# Redesigning a nanobody against a Brevibacillus epimerase/dehydratase

Our target is an NAD-dependent epimerase/dehydratase family protein from Brevibacillus.

Target sequence: MGFRQDLLPIQTKFMRELHINHIIVRFGPVYGKNSNGLWDKRTSAMMQQLGEGKEMVRTSNLYKSFIHVEDLAAALHELVDSEYTGTIHLGPSEKESYYSFHWKMAGMLGLNQELIKDNQLAPDEARKLGIPLDTSLDTTIARRMLTRSFRQTSR

Starting nanobody: QVQLVESGGGSVQAGGSLRLSCAASGSILSFSAVGWFRQAPGKEREGVAALIIDIERPYYADSVKGRFTVSLDNAKNTVYLQMNSLKPEDTALYYCAALRRSISGPLKPEFYDYWGQGTQVTVSA

In silico complex, binder last:
Amino acid sequence: MGFRQDLLPIQTKFMRELHINHIIVRFGPVYGKNSNGLWDKRTSAMMQQLGEGKEMVRTSNLYKSFIHVEDLAAALHELVDSEYTGTIHLGPSEKESYYSFHWKMAGMLGLNQELIKDNQLAPDEARKLGIPLDTSLDTTIARRMLTRSFRQTSR
Amino acid sequence: QVQLVESGGGSVQAGGSLRLSCAASGSILSFSAVGWFRQAPGKEREGVAALIIDIERPYYADSVKGRFTVSLDNAKNTVYLQMNSLKPEDTALYYCAALRRSISGPLKPEFYDYWGQGTQVTVSA
Repeated sequence: MGFRQDLLPIQTKFMRELHINHIIVRFGPVYGKNSNGLWDKRTSAMMQQLGEGKEMVRTSNLYKSFIHVEDLAAALHELVDSEYTGTIHLGPSEKESYYSFHWKMAGMLGLNQELIKDNQLAPDEARKLGIPLDTSLDTTIARRMLTRSFRQTSR
Repeated sequence: QVQLVESGGGSVQAGGSLRLSCAASGSILSFSAVGWFRQAPGKEREGVAALIIDIERPYYADSVKGRFTVSLDNAKNTVYLQMNSLKPEDTALYYCAALRRSISGPLKPEFYDYWGQGTQVTVSA
């Protein structure tokens, strides 16, 4: 099942938002496999390029809270059954850049991490372009309230 | 040695649509940004649309917002420019360009390192 497709959030400019039972749920980019076992678009593209021995560039100073689709689904299931009202942020405790996240994902998938090159978006240019460099989330409430843990990428 | 090849240009009546393609000899994902630029006779080359590749964030000139869409197809290693509701003022030679360095001014041609040969778009009244 494509959980992302069944529960598509109201997407803000820099984060995703979902409204359920008087709860505003916010989270970062979602990754993982759909119900058919296919990786999300971004991971699939990386696997294809690195598998062919091709380089790719990822920005090392754009930070997000990358959330695994199965962890998102489990957290939403708990929230639907809860008495919680208000805003809650879902995701792992530590932020990742696009570079760090994909570098670690490549390692976990057994791909050549050295093909991933970093780049930076200069703060002056980011401001002019309307791109906030850090849109990671404080997930303290979710960690205290929910039984579901949120996986970090490693390696 | 990066080569960019545009295609999809042609003639169309006002209100029509065209889709331009930009194919790269190397990996599209190795660029920081890909941009579309255009130059009408007697005018300076101007930025039309650009895509910051890793975050897939598009940028558009005010004159084309809501009418043009830039997108990436990783499997085909191609960036597209979908042009809808075309106007005679859109008549120009359209170029694909790419940037590997840190992103600065995604719609400014002076920051782009690699350029295609261009494809003509002509919109009749």

Every structure and binding outcome here comes from computational prediction, not measurement.

## Round 1: S27Q and D54N

We begin with the binder mutant S27Q/D54N, numbering sequentially along each chain; predicted binding is about the same. In CDR1, Q27 rests against target Q49 and K54 but loses serine's hydrogen bond to Q49. In CDR2, N54 gives up a negative charge yet hydrogen-bonds to target R58 and T59. The starting design remains the current lead.

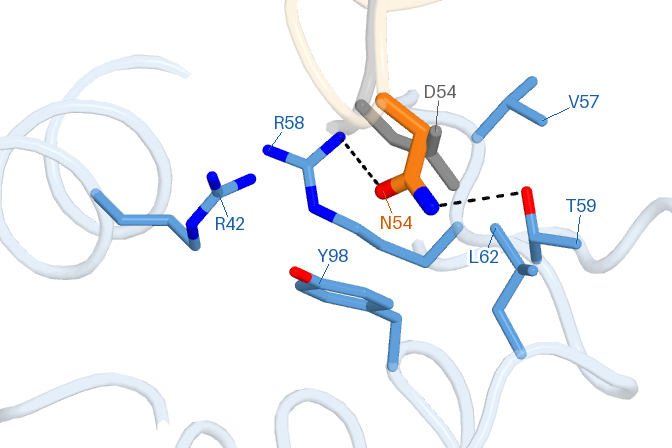
D54N near target R42, R58, T59 and Y98, with the old side chain gray, the new one orange and target residues blue. These views use one predicted model apiece and draw its polar contacts as dashes; the description keeps to bonds found in a majority of the models.

## Round 2: D54Y and S104Y

With D54Y and S104Y in place, the binder is predicted to bind far worse. D54 hydrogen-bonds to target T59, and S104, in CDR3, to target E125, whereas the variant cannot be placed reliably. The rings may be too bulky, but we cannot say which is responsible.

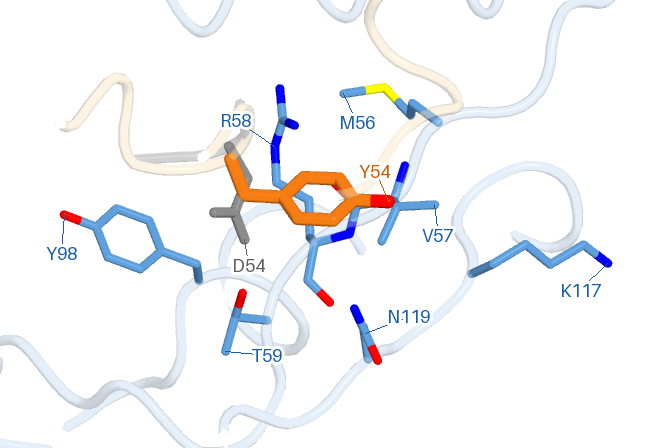
D54Y laid onto the earlier design's pose, near target R58, T59 and Y98.

## Round 3: I52L

I52L is expected to leave binding much as it is. This CDR2 isoleucine only grazes target L129 and I131, and leucine grazes I131 alone. Contacts shift elsewhere, with binder D54 gaining salt bridges and S104 losing a hydrogen bond, but we keep isoleucine.

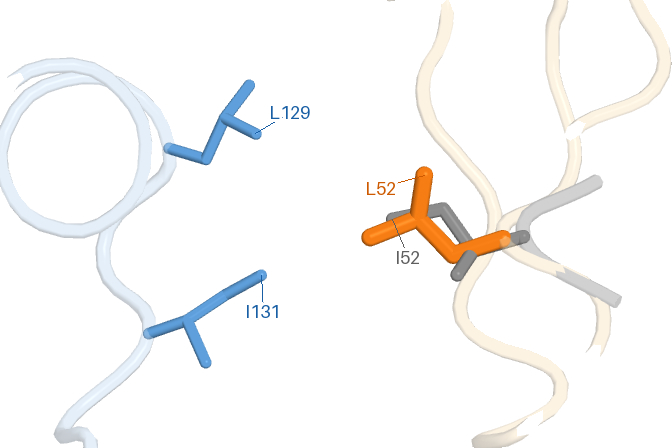
I52L beside target L129 and I131.

## Round 4: S30N

The modelled grip of the S30N variant loosens. In CDR1, serine makes only glancing contact, while asparagine presses on target E55 and M56 and hydrogen-bonds to the M56 backbone. But binder S27 loses its hold on target Q49 and K54, which may outweigh that gain.

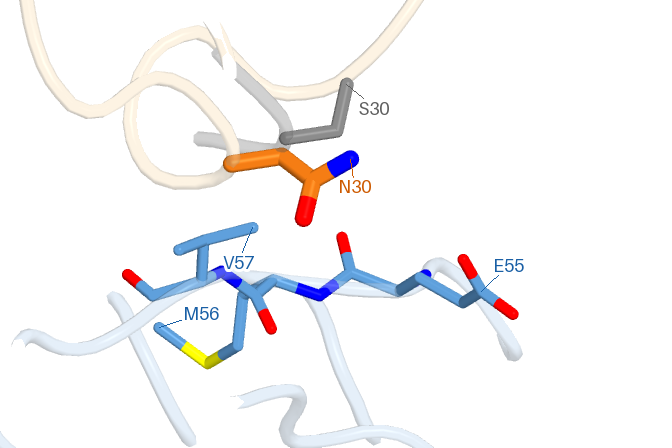
S30N beside target E55, M56 and V57.

## Round 5: I52R

What I52R does to predicted binding is weaken it severely, leaving no trustworthy pose. Remember that I52 sits beside target L129 and I131. A long, charged side chain probably fits poorly among such greasy neighbours.

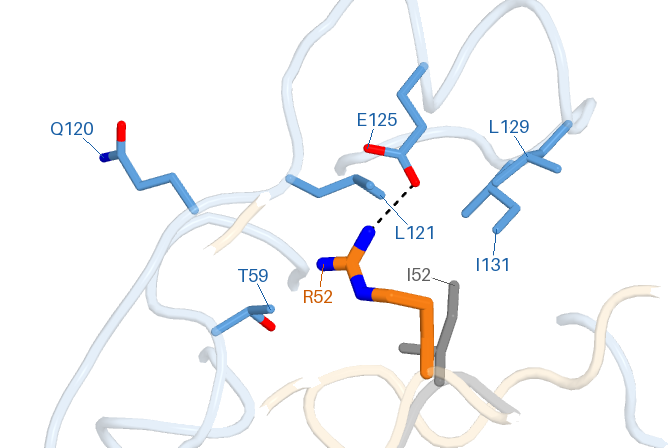
I52R near target L121, E125, L129 and I131.

## Round 6: S102G

Next is mutant S102G; predicted binding is enhanced. In CDR3, serine hydrogen-bonds to target N119 and the Q120 backbone, while glycine binds N119 through its own backbone. Binder R101 also settles against target K117, although binder S32 loses its bond to target N119. Glycine's flexibility may let the loop sit more comfortably. This becomes the current lead.

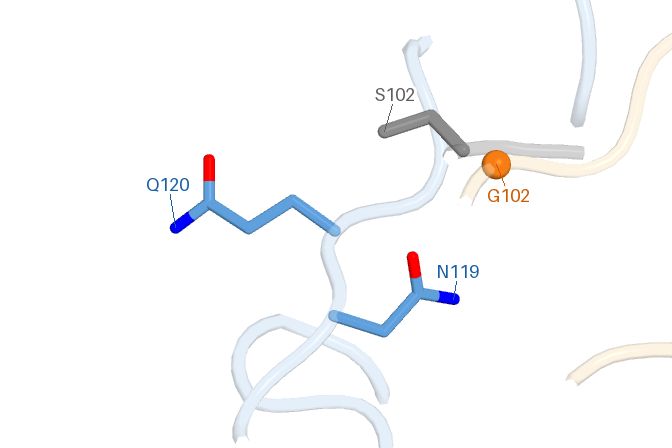
S102G beside target N119 and Q120.

## Round 7: R57Y

With R57Y in place, we expect about the same binding. This CDR2 arginine hydrogen-bonds to the backbone of target G130; tyrosine instead leans on target K13 and hydrogen-bonds to it. That looks like an even trade, and the current lead stands.

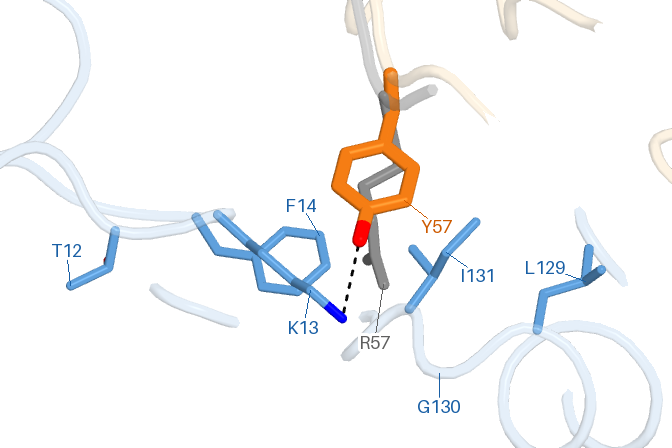
R57Y near target K13, F14 and G130.

## Round 8: D54N and R57Y

D54N with R57Y is expected to weaken binding greatly. N54 keeps a hydrogen bond to target T59 and adds one to R58, while Y57 leaves target G130 for K13, F14 and I131. Comparison with round 7 points to D54N as costly in this combination, though it is tolerated in round 1. The contacts don't explain so large a drop.

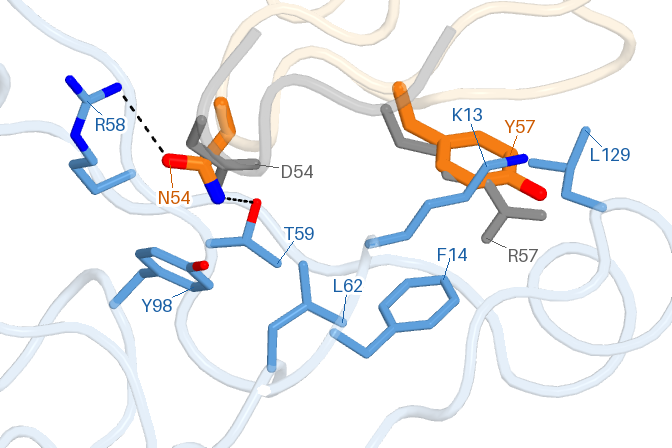
D54N and R57Y with target K13, F14, R58 and T59.

## Round 9: I52F and E56I

The predicted grip of the I52F/E56I variant neither tightens nor loosens. Phenylalanine makes fuller contact with target I131, while I56, also in CDR2, forfeits glutamate's salt bridges to target K41 and R42. The effects may cancel, or both may be small. We adopt neither here.

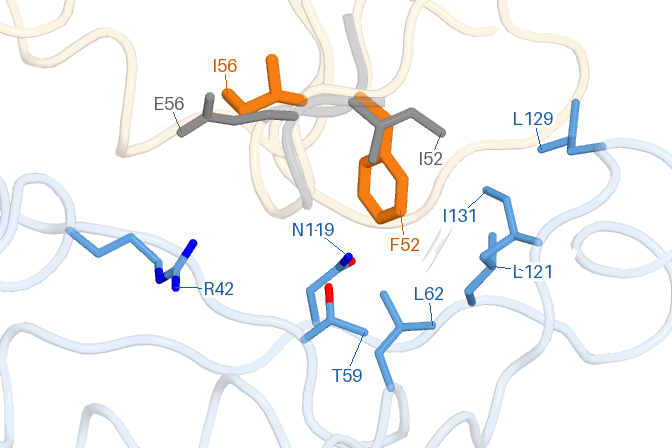
I52F and E56I with target R42, L62 and I131.

## Round 10: E56D

What E56D does to computed binding is leave it about level, so E56 stays. The shorter aspartate loses the salt bridges to target K41 and R42 and finds no lasting partner. Those bridges apparently contribute little, as is common for exposed charge pairs.

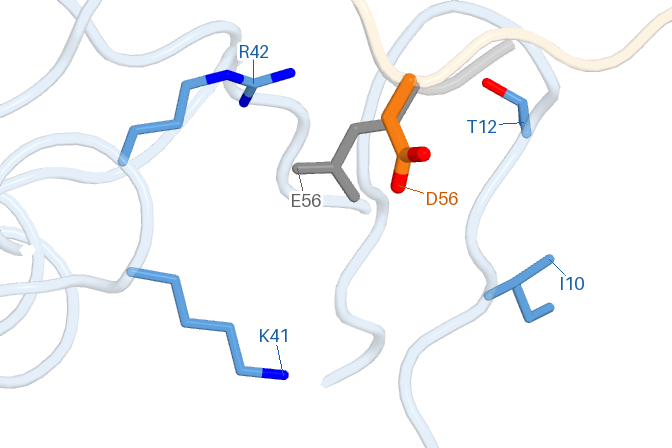
E56D near target K41 and R42.

## Round 11: I52F and P106L

Now take mutant I52F/P106L; predicted binding improves. F52 nestles against target L62 and I131, and L106, in CDR3, takes over proline's contact with target L129. Binder D54 also gains salt bridges to target R42 and R58. Better filling of a hydrophobic patch is plausible, but neither change is tested alone. Both enter the current lead.

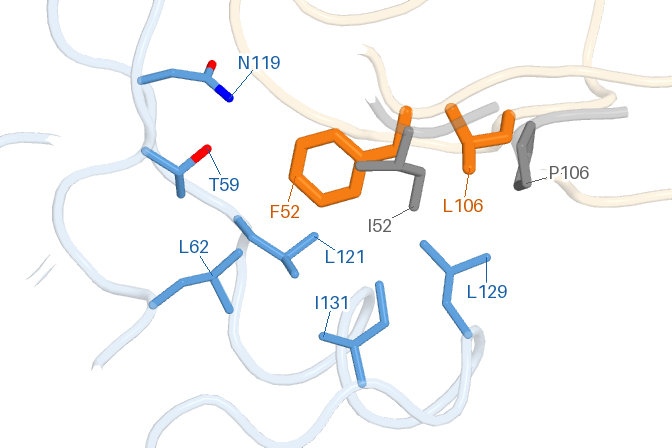
I52F and P106L with target L62, L121, L129 and I131.

## Round 12: Y59F

With Y59F in place, the binder is modelled to bind about equally well. Either ring at this CDR2 position lies against target L129 and I131, so the hydroxyl seems dispensable. We stay with tyrosine.

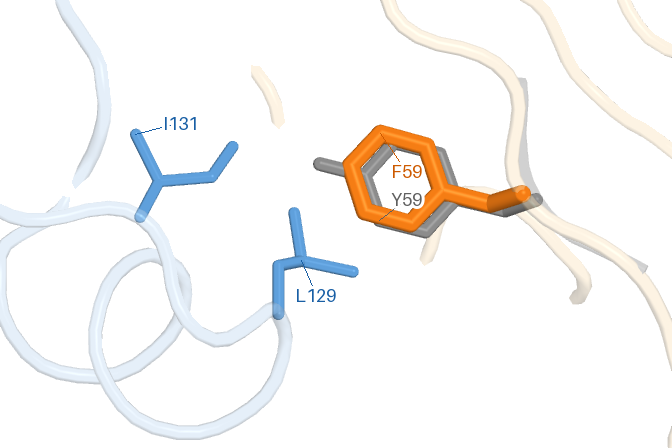
Y59F beside target L129 and I131.

## Round 13: S27G and D54F

S27G with D54F is expected to weaken binding. G27 lets go of target Q49 and K54. F54 loses aspartate's salt bridges to target R42 and R58 and its hydrogen bonds to T59. The binder adopts a different pose, with F54 against target T140, I141 and R144. Losing polar anchors may be the cause, though we cannot separate the changes.

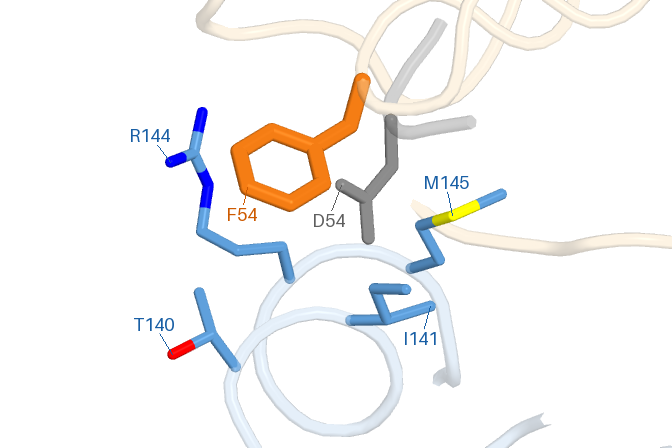
D54F near target T140, I141 and R144, with the old binder laid onto the new pose.

## Round 14: D54T and I103Y

The computed grip of the D54T/I103Y variant loosens sharply. T54 still hydrogen-bonds to target T59 but cannot form salt bridges with R42 and R58. In CDR3, Y103 retains isoleucine's contact with target L121 and adds T59 and N119. Either the lost charge or the added bulk could be at fault.

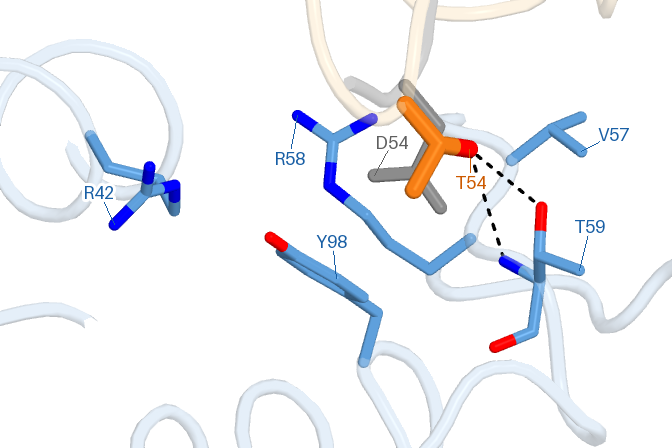
D54T near target R42, R58, T59 and Y98.

## Round 15: R57Y

What R57Y does to predicted binding this time is strengthen it greatly. R57 now lies against target K13 and F14, putting positive charge next to positive charge. Tyrosine removes that likely repulsion, keeps the packing, reaches target I131 and hydrogen-bonds to the L129 backbone.

Notice that the same change is neutral in round 7, before F52 and L106 arrive, so its value seems to depend on its surroundings. Y57 joins the current lead.

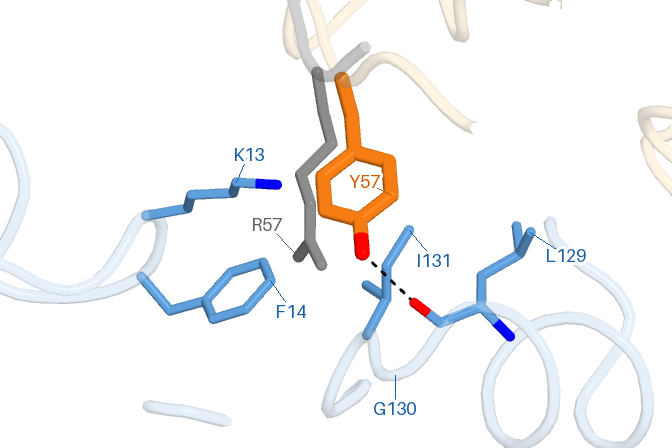
R57Y with target K13, F14, L129 and I131.

## Round 16: S30W and G105R

For mutant S30W/G105R, predicted binding is greatly diminished. W30 touches target E55, as serine already does. In CDR3, G105 only skims target E125; arginine forms a salt bridge there but comes close to positively charged target K128. Binder I103 also loses its backbone hydrogen bonds to target Q120 and A122. A disturbed loop may be the problem, though either change could contribute.

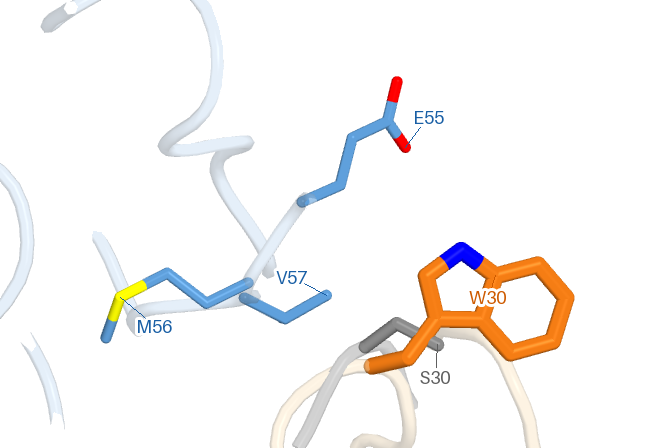
S30W beside target E55, M56 and V57.

## Round 17: S32A and F52P

With S32A and F52P in place, the binder is predicted to bind worse. Position 32, in CDR1, hardly reaches target V57 and N119 either way. Proline, however, gives up all of phenylalanine's packing against target T59, L62, L121 and I131, and binder Y57 loses its hydrogen bond. That makes F52P the likelier cause, without proving it.

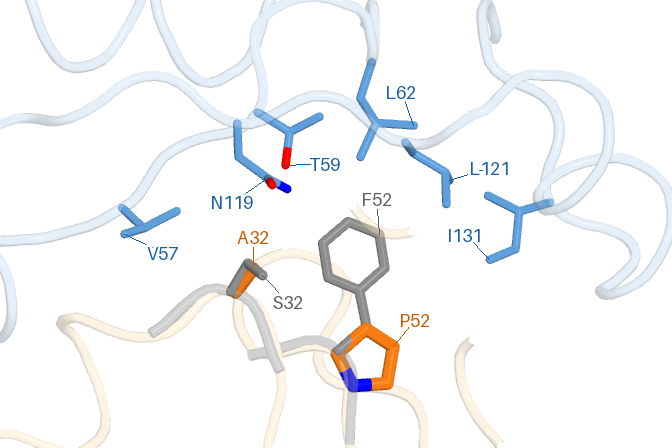
F52P and S32A with target V57, L62, N119, L121 and I131.

## Round 18: Y57L

Y57L is expected to weaken binding severely. Leucine still meets target K13 and I131 but loses F14 and the hydrogen bond to the L129 backbone. Binder I103 loses its backbone pairing too. Simply being uncharged seems insufficient here; the ring and its hydroxyl probably matter.

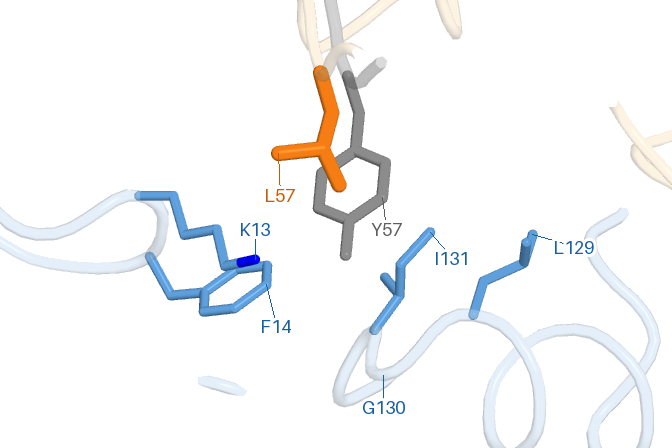
Y57L with target K13, F14, L129 and I131.

## What this target wants from a binder

Our best design carries I52F, R57Y, S102G and P106L. Its modelled interface is confident, and it is predicted to bind far better than the start.

Final nanobody: QVQLVESGGGSVQAGGSLRLSCAASGSILSFSAVGWFRQAPGKEREGVAALFIDIEYPYYADSVKGRFTVSLDNAKNTVYLQMNSLKPEDTALYYCAALRRGISGLLKPEFYDYWGQGTQVTVSA

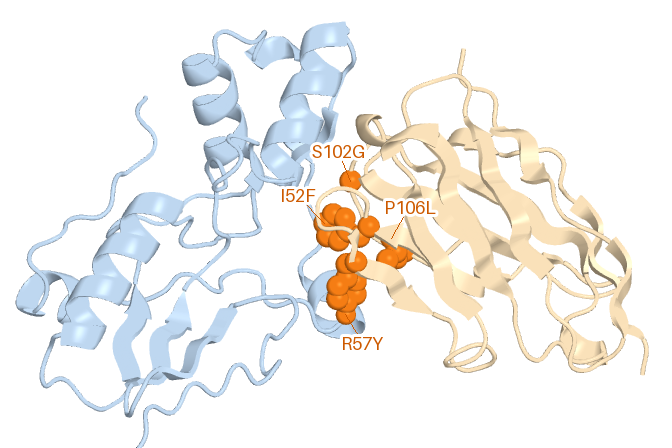
The final complex, with the target pale blue, the binder pale orange and side chains that differ from the start as orange spheres.

The predictions favor hydrophobic cover over target L62, L121, L129 and I131, supplied by binder F52, I55, I103, L106 and either tyrosine or phenylalanine at 59. In that setting, they favor tyrosine at binder position 57, against target K13 and F14. They also favor keeping binder D54, whose small, acidic side chain suits target R42, R58 and T59; the charge pairing of binder E56 seems optional.

Backbone hydrogen bonds complete the modelled interface, joining binder L29 to target V57, and binder G102 and I103 to target N119, Q120 and A122. Glycine suits binder position 102, and serine serves at 27 and 30.

Finally, the predictions argue against arginine at binder position 52, leucine at 57 and asparagine at 30. Less certainly, since they come in paired changes, they disfavor proline at 52, aromatics or threonine at 54, and bulkier residues at 30 and 103 to 105. A new contact is a poor bargain when it unsettles those already in place.